A surface built largely of strands, with hydrophobic side chains set among threonines, glutamines and charged residues, asks a binder to cover nonpolar atoms without stranding polar ones away from water. An antibody Fv faced this problem on pyrimidine/purine nucleoside phosphorylase from Cellvibrio japonicus. All structures and binding outcomes here were predicted, and none was checked by experiment.

Target: MFKVNEYFDGAVKSIAFQTETLPATVGVMAKGSYEFGTSQKEYMTVVSGSLTVVLPGSDKAETFTQGQTFIVEANQRFNVTADVESSYLCCYE

Starting Fv: VH: QVQLQQSGPRLVRPSQTLSLTCAISGDSISGSLHWWSWIRQSPSRGLEWLGRTGNFILVFNDYAVSVKSRITVNPDTSRNQFTLQLNSVTPEDTALYYCARQAFKGLKLDIWGQGTLVTVSS VL: QSALTQPASVSGSPGQSITISCTGTSSDIGRYNYVSWYQQHPDKAPKVLLYEVSKRPSGVSSRFSGSKSGNTASLTISGLQAEDQADYHCSSFGSGSQLVFGGGTKLTVL

In silico complex, binder last:
Amino acid sequence: MFKVNEYFDGAVKSIAFQTETLPATVGVMAKGSYEFGTSQKEYMTVVSGSLTVVLPGSDKAETFTQGQTFIVEANQRFNVTADVESSYLCCYE
Amino acid sequence: QVQLQQSGPRLVRPSQTLSLTCAISGDSISGSLHWWSWIRQSPSRGLEWLGRTGNFILVFNDYAVSVKSRITVNPDTSRNQFTLQLNSVTPEDTALYYCARQAFKGLKLDIWGQGTLVTVSS
Amino acid sequence: QSALTQPASVSGSPGQSITISCTGTSSDIGRYNYVSWYQQHPDKAPKVLLYEVSKRPSGVSSRFSGSKSGNTASLTISGLQAEDQADYHCSSFGSGSQLVFGGGTKLTVL
């Protein structure tokens, strides 16, 4: 019924679902550093923990905690460090 | 049709807490994938975003740096509304206060309340 | 003080085009392509005209267009009409998950 995604040998997992407005995933990340690619625009909101992100085209890292949102455009690559075990909501467009 | 209806006092004394309520009709604060924001407007500063709340896994809050030490924005799912509390007000907090729905798509403030003019004075 | 800078006022004649600027920094307008514009008539709440720099919500006239270059966004209103007389506000999403606004521009249609 629900789609489950796994990345990085299971260090990152997410479950896909449909909201009233956008398709979405809820995911978890083990403490660690990851590089992600996007095929769609992503609105990322931290649910718990802390993500330190280097957005596409930026050399500056920025840290996001619970309730904070960052955006990555489609067809980009970006780096994420989960400073602690973290969870997120991602909405796609 | 989504509407936002504001209520709350129009006069608050310095050092007290400013409290406003925004009631939602035509949409649901619970499970809805929207942010619910407070914005204020004054002649000296124009529009100023204060913060937002969301209730779509957990209750989330995100506040403007300028007020984060004094502000609380909370959803009330039983009444389908959300509130603003701003502590320790001064005359500089005198403004026209708006609530608004904020879409994830484009982060636009697409539905606004009618506005509440709050005066902070002795 | 507003985080984004707009001219305090602009004016134009019916049928003409005008442009309103909105200047920020690399932390807001320069960080994302998430600029919105709001129209506010006297004693009314703001209404969204544009989002994501140049996108129009359903029901907004194509006379309203938007653009961005570097840290400056622009709203252009073509074919000015009397009902366009209002205040115009820009906003931008930025660093730290913050939403920031300009100081507003009063448009007078002469």
């Amino acid at each position: 019924m629900f789609k489950v995604n796994e990345y990085f040998d299971g260090a990152v997992k997410s479950i896909a679902f449909q909201t009233e407005t956008l398709p979405a995933t809820v995911g978890v990340m083990a403490k660690g550093s990851y590089e992600f690619g996007t095929s769609q625009k992503e609105y990322m909101t931290v649910v718990s923990g802390s993500l330190t992100v280097v957005l596409p085209g930026s050399d500056k890292a920025e840290t996001f905690t619970q309730g904070q949102t960052f955006i990555v455009e489609a067809n980009q690559r970006f780096n994420v460090t989960a400073d602690v075990e973290s969870s997120y909501l991602c909405c796609y467009e | 049709q989504v509407q936002l209806q504001q209520s709350g006092p129009r006069l608050v004394r310095p050092s007290q807490t400013l409290s406003l309520t925004c009631a939602i009709s035509g949409d649901s604060i619970s499970g809805s994938l929207h942010w619910w924001s407070w914005i204020r407007q004054s002649p000296s500063r124009g529009l100023e975003w204060l913060g937002r709340t969301g209730n779509f896994i957990l209750v989330f809050n995100d506040y403007a740096v300028s007020v984060k030490s004094r502000i609380t924005v909370n959803p009330d799912t039983s009444r389908n509304q959300f509130t603003l509390q701003l502590n320790s007000v001064t005359p500089e907090d005198t403004a026209l206060y708006y609530c608004a729905r904020q879409a994830f798509k484009g982060l636009k403030l697409d539905i606004w309340g009618q506005g509440t003019l709050v005066t902070v004075s002795s | 003080q507003s985080a984004l800078t707009q001219p305090a006022s602009v004016s134009g004649s019916p049928g003409q085009s005008i442009t309103i600027s909105c200047t920020g920094t690399s932390s807001d307008i320069g960080r994302y392509n998430y600029v919105s514009w709001y129209q506010q008539h006297p004693d009314k709440a703001p209404k969204v005209l544009l989002y994501e720099v140049s996108k129009r919500p359903s029901g907004v006239s194509s006379r309203f267009s938007g653009s961005k270059s570097g840290n400056t966004a622009s709203l252009t209103i073509s074919g000015l009409q009397a009902e366009d007389q209002a205040d115009y506000h820009c906003s931008s999403f930025g660093s730290g998950s913050q939403l920031v606004f300009g100081g507003g521009t009063k448009l007078t249609v002469l």

Numbering is sequential along each chain. Binder residues are marked heavy-chain or light-chain, and unmarked residues are the target's. Each mutant was made from the template, the best design up to that point.

Heavy-chain L33->S replaced a CDR-H1 leucine that lay against T19 and C91. Of the two designs, the template was by far the better predicted binder. The mutant could not be placed reliably on the target, perhaps because serine was too small and polar to cover that patch.

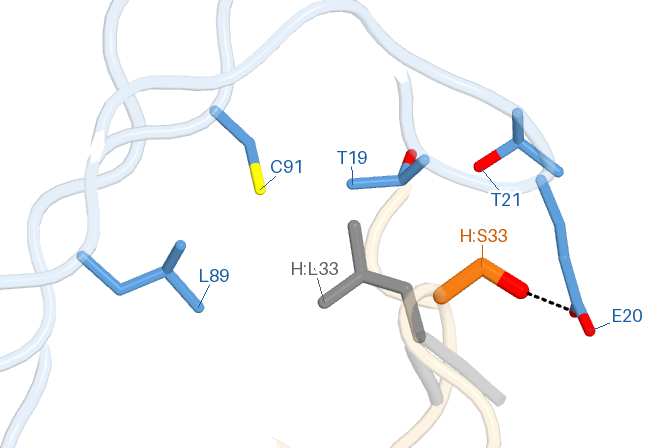
Heavy-chain L33->S near T19 and C91, with the old side chain gray, the new one orange and target residues blue. Throughout, dashed lines are the polar contacts of just the one model drawn; some don't hold up in repeat predictions, and the text doesn't count them.

Light-chain Y34->W enlarged a CDR-L1 tyrosine that touched K41, Y43 and I71 and hydrogen-bonded to K41 and E73. Relative to the template, predicted binding deteriorated. Tryptophan kept the packing without the hydrogen bonds, and its bulk may have suited this polar edge poorly.

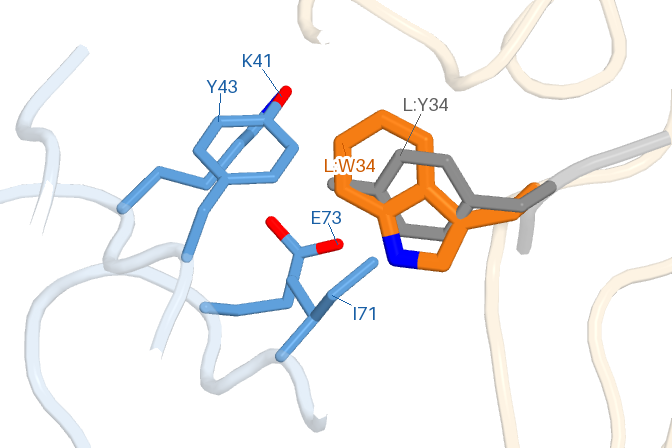
Light-chain Y34->W with K41, Y43, I71 and E73.

Heavy-chain L58->F changed a CDR-H2 leucine resting on V47. The mutant performed better in the predictions and became the template. Phenylalanine reached Q66 as well as V47, and heavy-chain F56 gained F17 and T19, although some packing elsewhere was lost. The broader side chain probably covered the strand surface more fully.

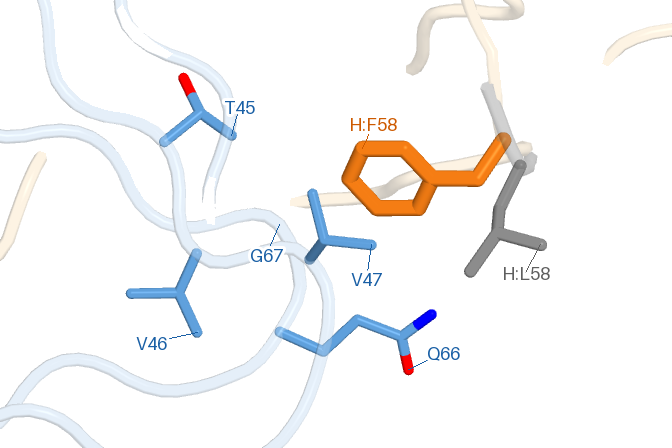
Heavy-chain L58->F with V47 and Q66.

Light-chain S95->R lengthened a CDR-L3 serine that only grazed E62. The modelled mutant seemed to bind about as strongly as the template and was not kept. Arginine formed a salt bridge with E62, possibly repaying little more than the cost of desolvating and ordering it.

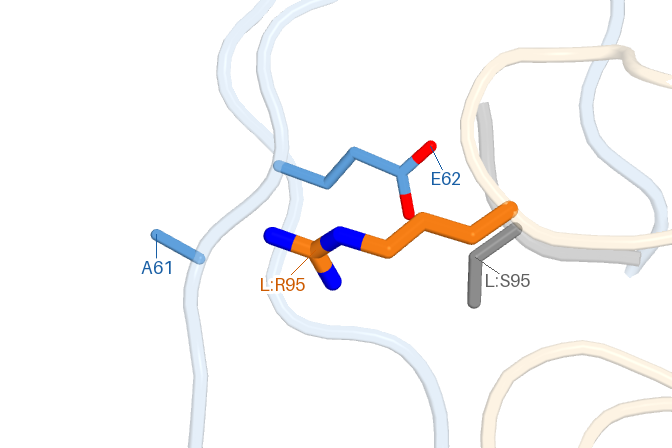
Light-chain S95->R with A61 and E62.

Heavy-chain F60->Q put an amide in place of a CDR-H2 ring lying over G67. With this replacement, predicted binding went down sharply. No dependable complex emerged, suggesting that the surface around G67 needed a nonpolar cover.

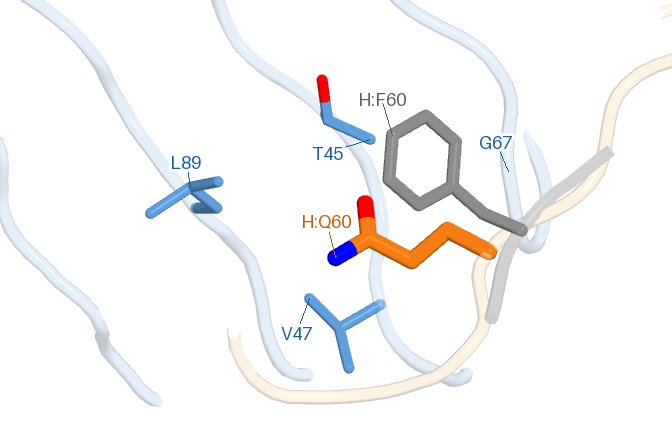
Heavy-chain F60->Q with V47 and G67.

Heavy-chain F60->L exchanged the same ring over G67 for a branched aliphatic group. It raised predicted affinity and was carried forward. Leucine touched V47, Q66 and G67, while heavy-chain W35 shifted from T69 to T45 and G67. It likely fitted more easily beside heavy-chain F58 while keeping the patch hydrophobic.

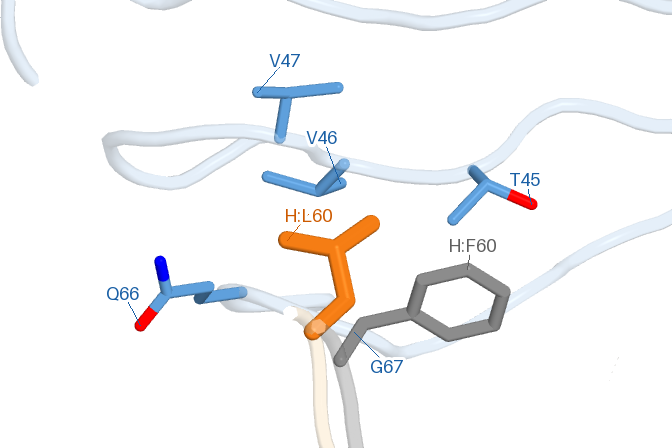
Heavy-chain F60->L with V47, Q66 and G67.

Light-chain S95->R was tried on this new template, where the serine still only brushed E62. Neither design was the better predicted binder, so the template stayed. Arginine lay against E62 without a salt bridge, a contact that apparently added little.

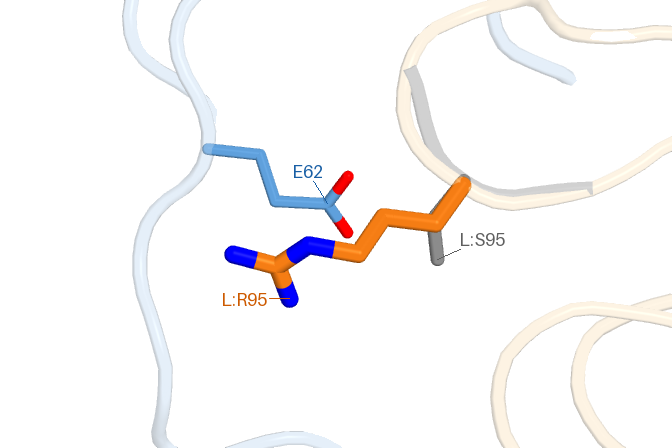
Light-chain S95->R with E62.

Light-chain K55->N removed a CDR-L2 positive charge close to K41. Computed binding was essentially unchanged, and the lysine was retained. Asparagine made no lasting contact, so any repulsion it relieved was probably weak.

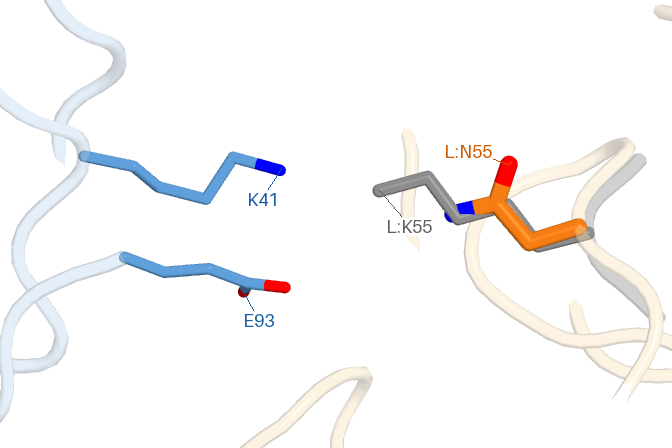
Light-chain K55->N with K41 and E93.

Heavy-chain G54->L in CDR-H2 and heavy-chain Q102->L in CDR-H3 came together with light-chain S95->R. The glycine and glutamine had no stable target contacts, and the serine skimmed E62. The mutant performed slightly better in the predictions, and all three replacements entered the template. Heavy-chain L54 grazed L89, heavy-chain L102 stayed out of steady contact, and light-chain R95 formed a salt bridge with E62, while heavy-chain R52 lost its hydrogen bonds to G67 and T69. The arginine alone had been neutral, which pointed to the leucines or the combination, but no single replacement could be credited.

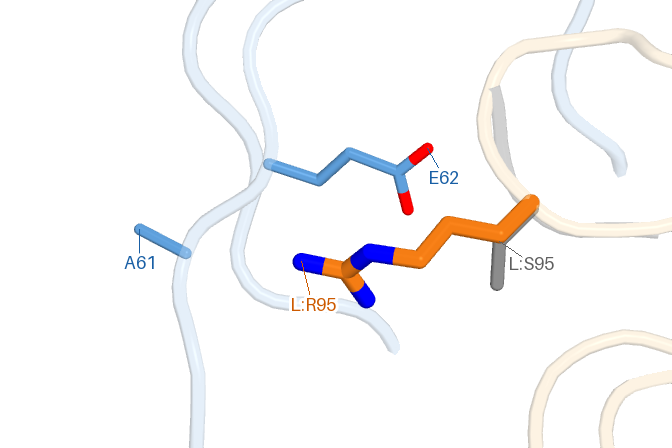
Light-chain S95->R with A61 and E62.

Light-chain R95->K shortened the side chain paired with E62 while preserving its charge. The modelled mutant appeared to bind about as strongly as the template, which kept its arginine. Lysine scarcely reached E62, again suggesting that this salt bridge mattered little.

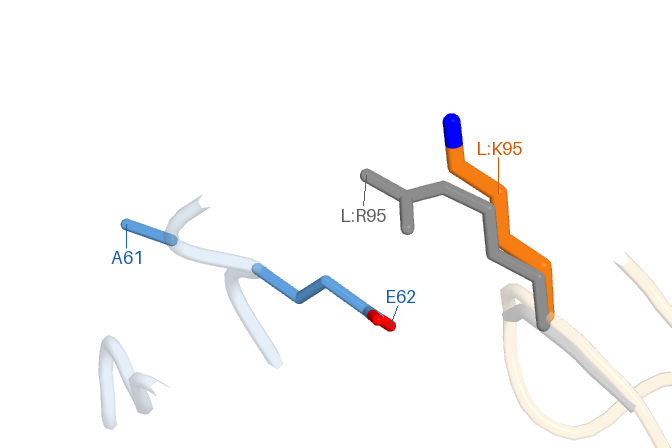
Light-chain R95->K with A61 and E62.

Heavy-chain H34->Y replaced a CDR-H1 histidine in marginal contact with T21. Predicted binding went up, and the mutant became the template. Tyrosine settled against T21, heavy-chain F58 gained L89 and heavy-chain L60 gained G67, although light-chain R95 let go of E62. The longer aromatic side chain probably closed a gap to the target loop.

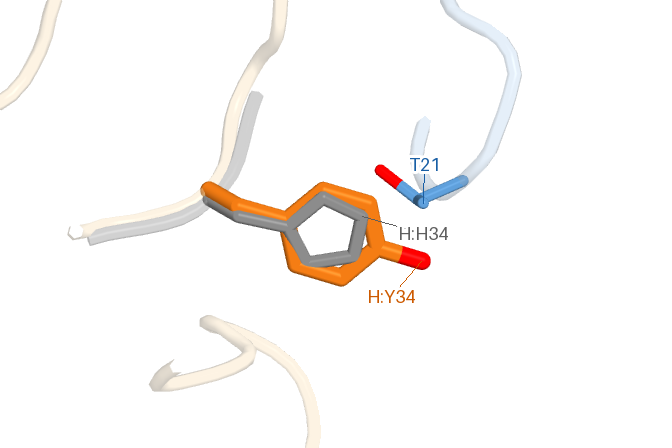
Heavy-chain H34->Y with T21.

Light-chain R31->N removed a CDR-L1 arginine that formed a salt bridge with E62. This lowered expected affinity, and the template stood. Asparagine found no stable partner. Pairing with E62 seemed to count for more from this position than from light-chain position 95.

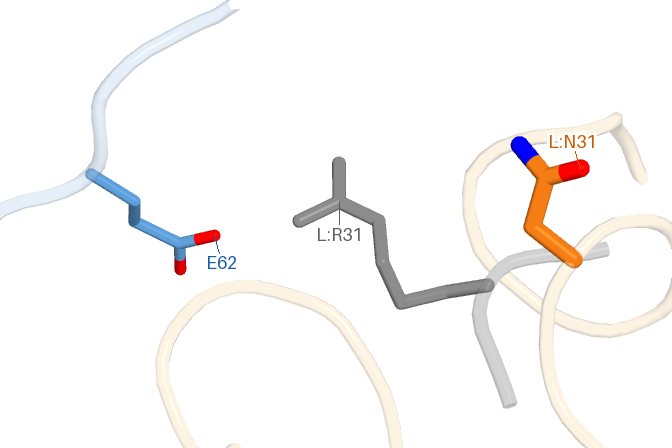
Light-chain R31->N with E62.

Heavy-chain F56->H, I57->L and V59->R altered three CDR-H2 residues, of which only the phenylalanine had a steady contact, with F17. Neither mutant nor template was predicted to be the better binder, and the replacements were dropped. Heavy-chain L57 took over F17, while the histidine and arginine did not engage the target. One hydrophobic contact may simply have stood in for another.

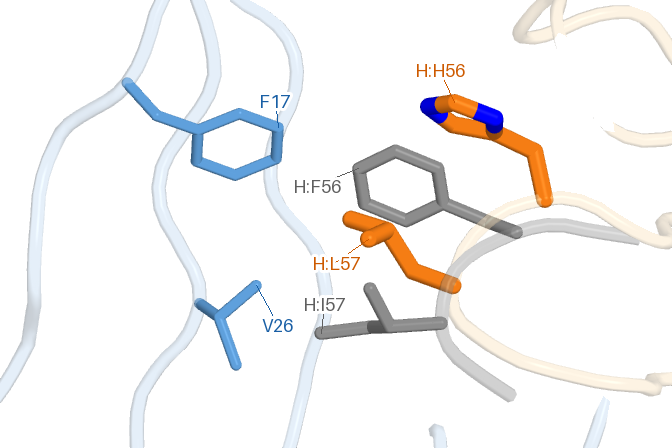
Heavy-chain F56->H and I57->L with target F17 and V26.

Light-chain Y34->A cut back the tyrosine, which by then hydrogen-bonded to K41 and Y43 and leaned on Y43 and I71. The mutant performed slightly better in the predictions and was adopted. Alanine hardly touched I71, but light-chain Y32 gained F70 and light-chain K55 traded its proximity to K41 for a salt bridge with E93. Taken with the tryptophan result, this suggested that room for neighbours to settle mattered more here than hydrogen bonds.

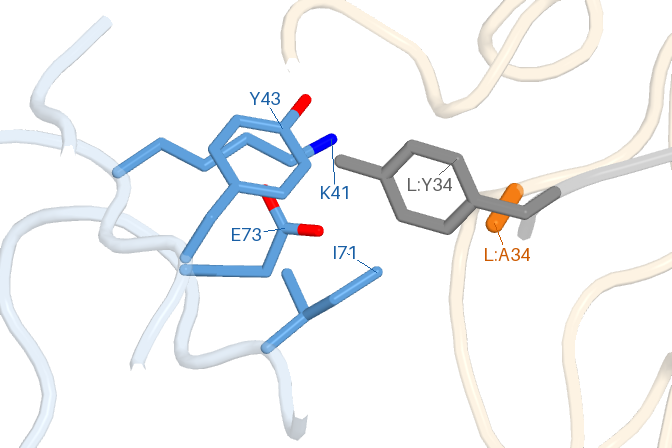
Light-chain Y34->A with K41, Y43 and I71.

Heavy-chain L60->G, heavy-chain K105->V and light-chain Y32->E were combined. The leucine had covered V47, Q66 and G67, the CDR-H3 lysine L22 and E93, and the CDR-L1 tyrosine L55, F70 and I71. Predicted binding fell steeply, leaving the template in place. With no trustworthy bound structure, new contacts could not be assigned. Lost nonpolar packing was a plausible cause, though the replacements could not be judged separately.

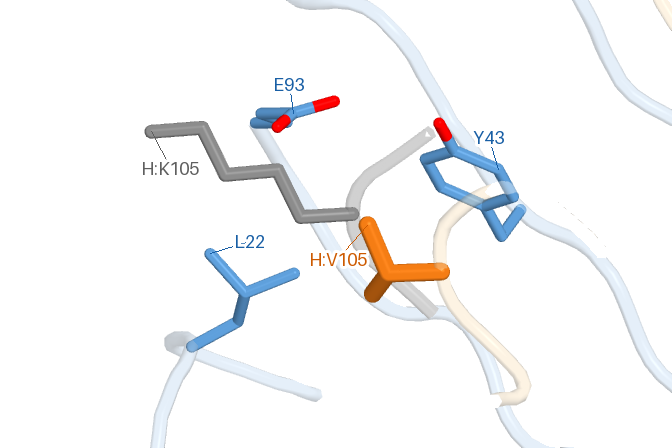
Heavy-chain K105->V with L22, Y43 and E93.

Heavy-chain F58->E accompanied heavy-chain G106->M and light-chain G96->H. The phenylalanine had rested on V47 and L89, while the backbone of the CDR-H3 glycine hydrogen-bonded to Y43 and that of the CDR-L3 glycine to E62 and Q68. The set greatly lowered computed affinity and was discarded. Those backbone bonds survived and the histidine lay against E62, but heavy-chain Y34 lost T21. Heavy-chain E58 kept V47, left L89 and hydrogen-bonded to Q66. A carboxylate on the hydrophobic patch may have been costly, although strain from replacing either glycine could also have contributed.

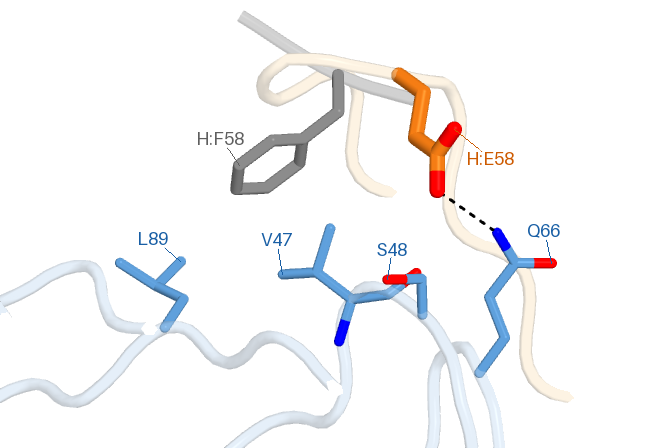
Heavy-chain F58->E with V47, Q66 and L89.

The best design carried heavy-chain H34->Y, G54->L, L58->F, F60->L and Q102->L, with light-chain Y34->A and S95->R. It had a confidently modelled interface and was predicted to bind far better than the starting Fv.

Final Fv: VH: QVQLQQSGPRLVRPSQTLSLTCAISGDSISGSLYWWSWIRQSPSRGLEWLGRTLNFIFVLNDYAVSVKSRITVNPDTSRNQFTLQLNSVTPEDTALYYCARLAFKGLKLDIWGQGTLVTVSS VL: QSALTQPASVSGSPGQSITISCTGTSSDIGRYNAVSWYQQHPDKAPKVLLYEVSKRPSGVSSRFSGSKSGNTASLTISGLQAEDQADYHCSSFGRGSQLVFGGGTKLTVL

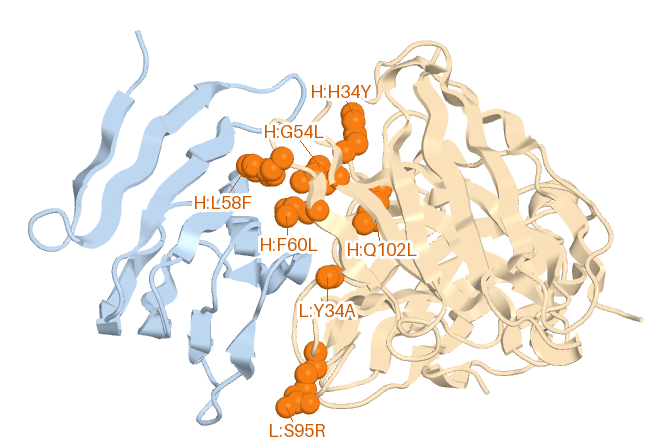
The whole final complex, with the target pale blue, the binder pale orange and side chains that differ from the start as orange spheres.

The predictions favored well-fitted hydrophobic cover for V47, G67 and L89, with phenylalanine at heavy-chain position 58 and leucine at heavy-chain position 60. Against the loop bearing T19 and T21, they favored heavy-chain L33 and heavy-chain Y34. Heavy-chain F104 and L107 and light-chain Y32 and F93 completed the packing around target Y43 and I71, and heavy-chain G106 and light-chain G96 supplied backbone hydrogen bonds, though none of these was varied alone. Among the charges tested singly, light-chain R31 opposite E62 was the one worth preserving, whereas a second cation there added little. A small side chain was slightly preferred at light-chain position 34. The predictions argued against extra bulk at that position, against polar residues at heavy-chain positions 33 and 60 and, less certainly, against acidic residues in place of the aromatics covering V47 and I71.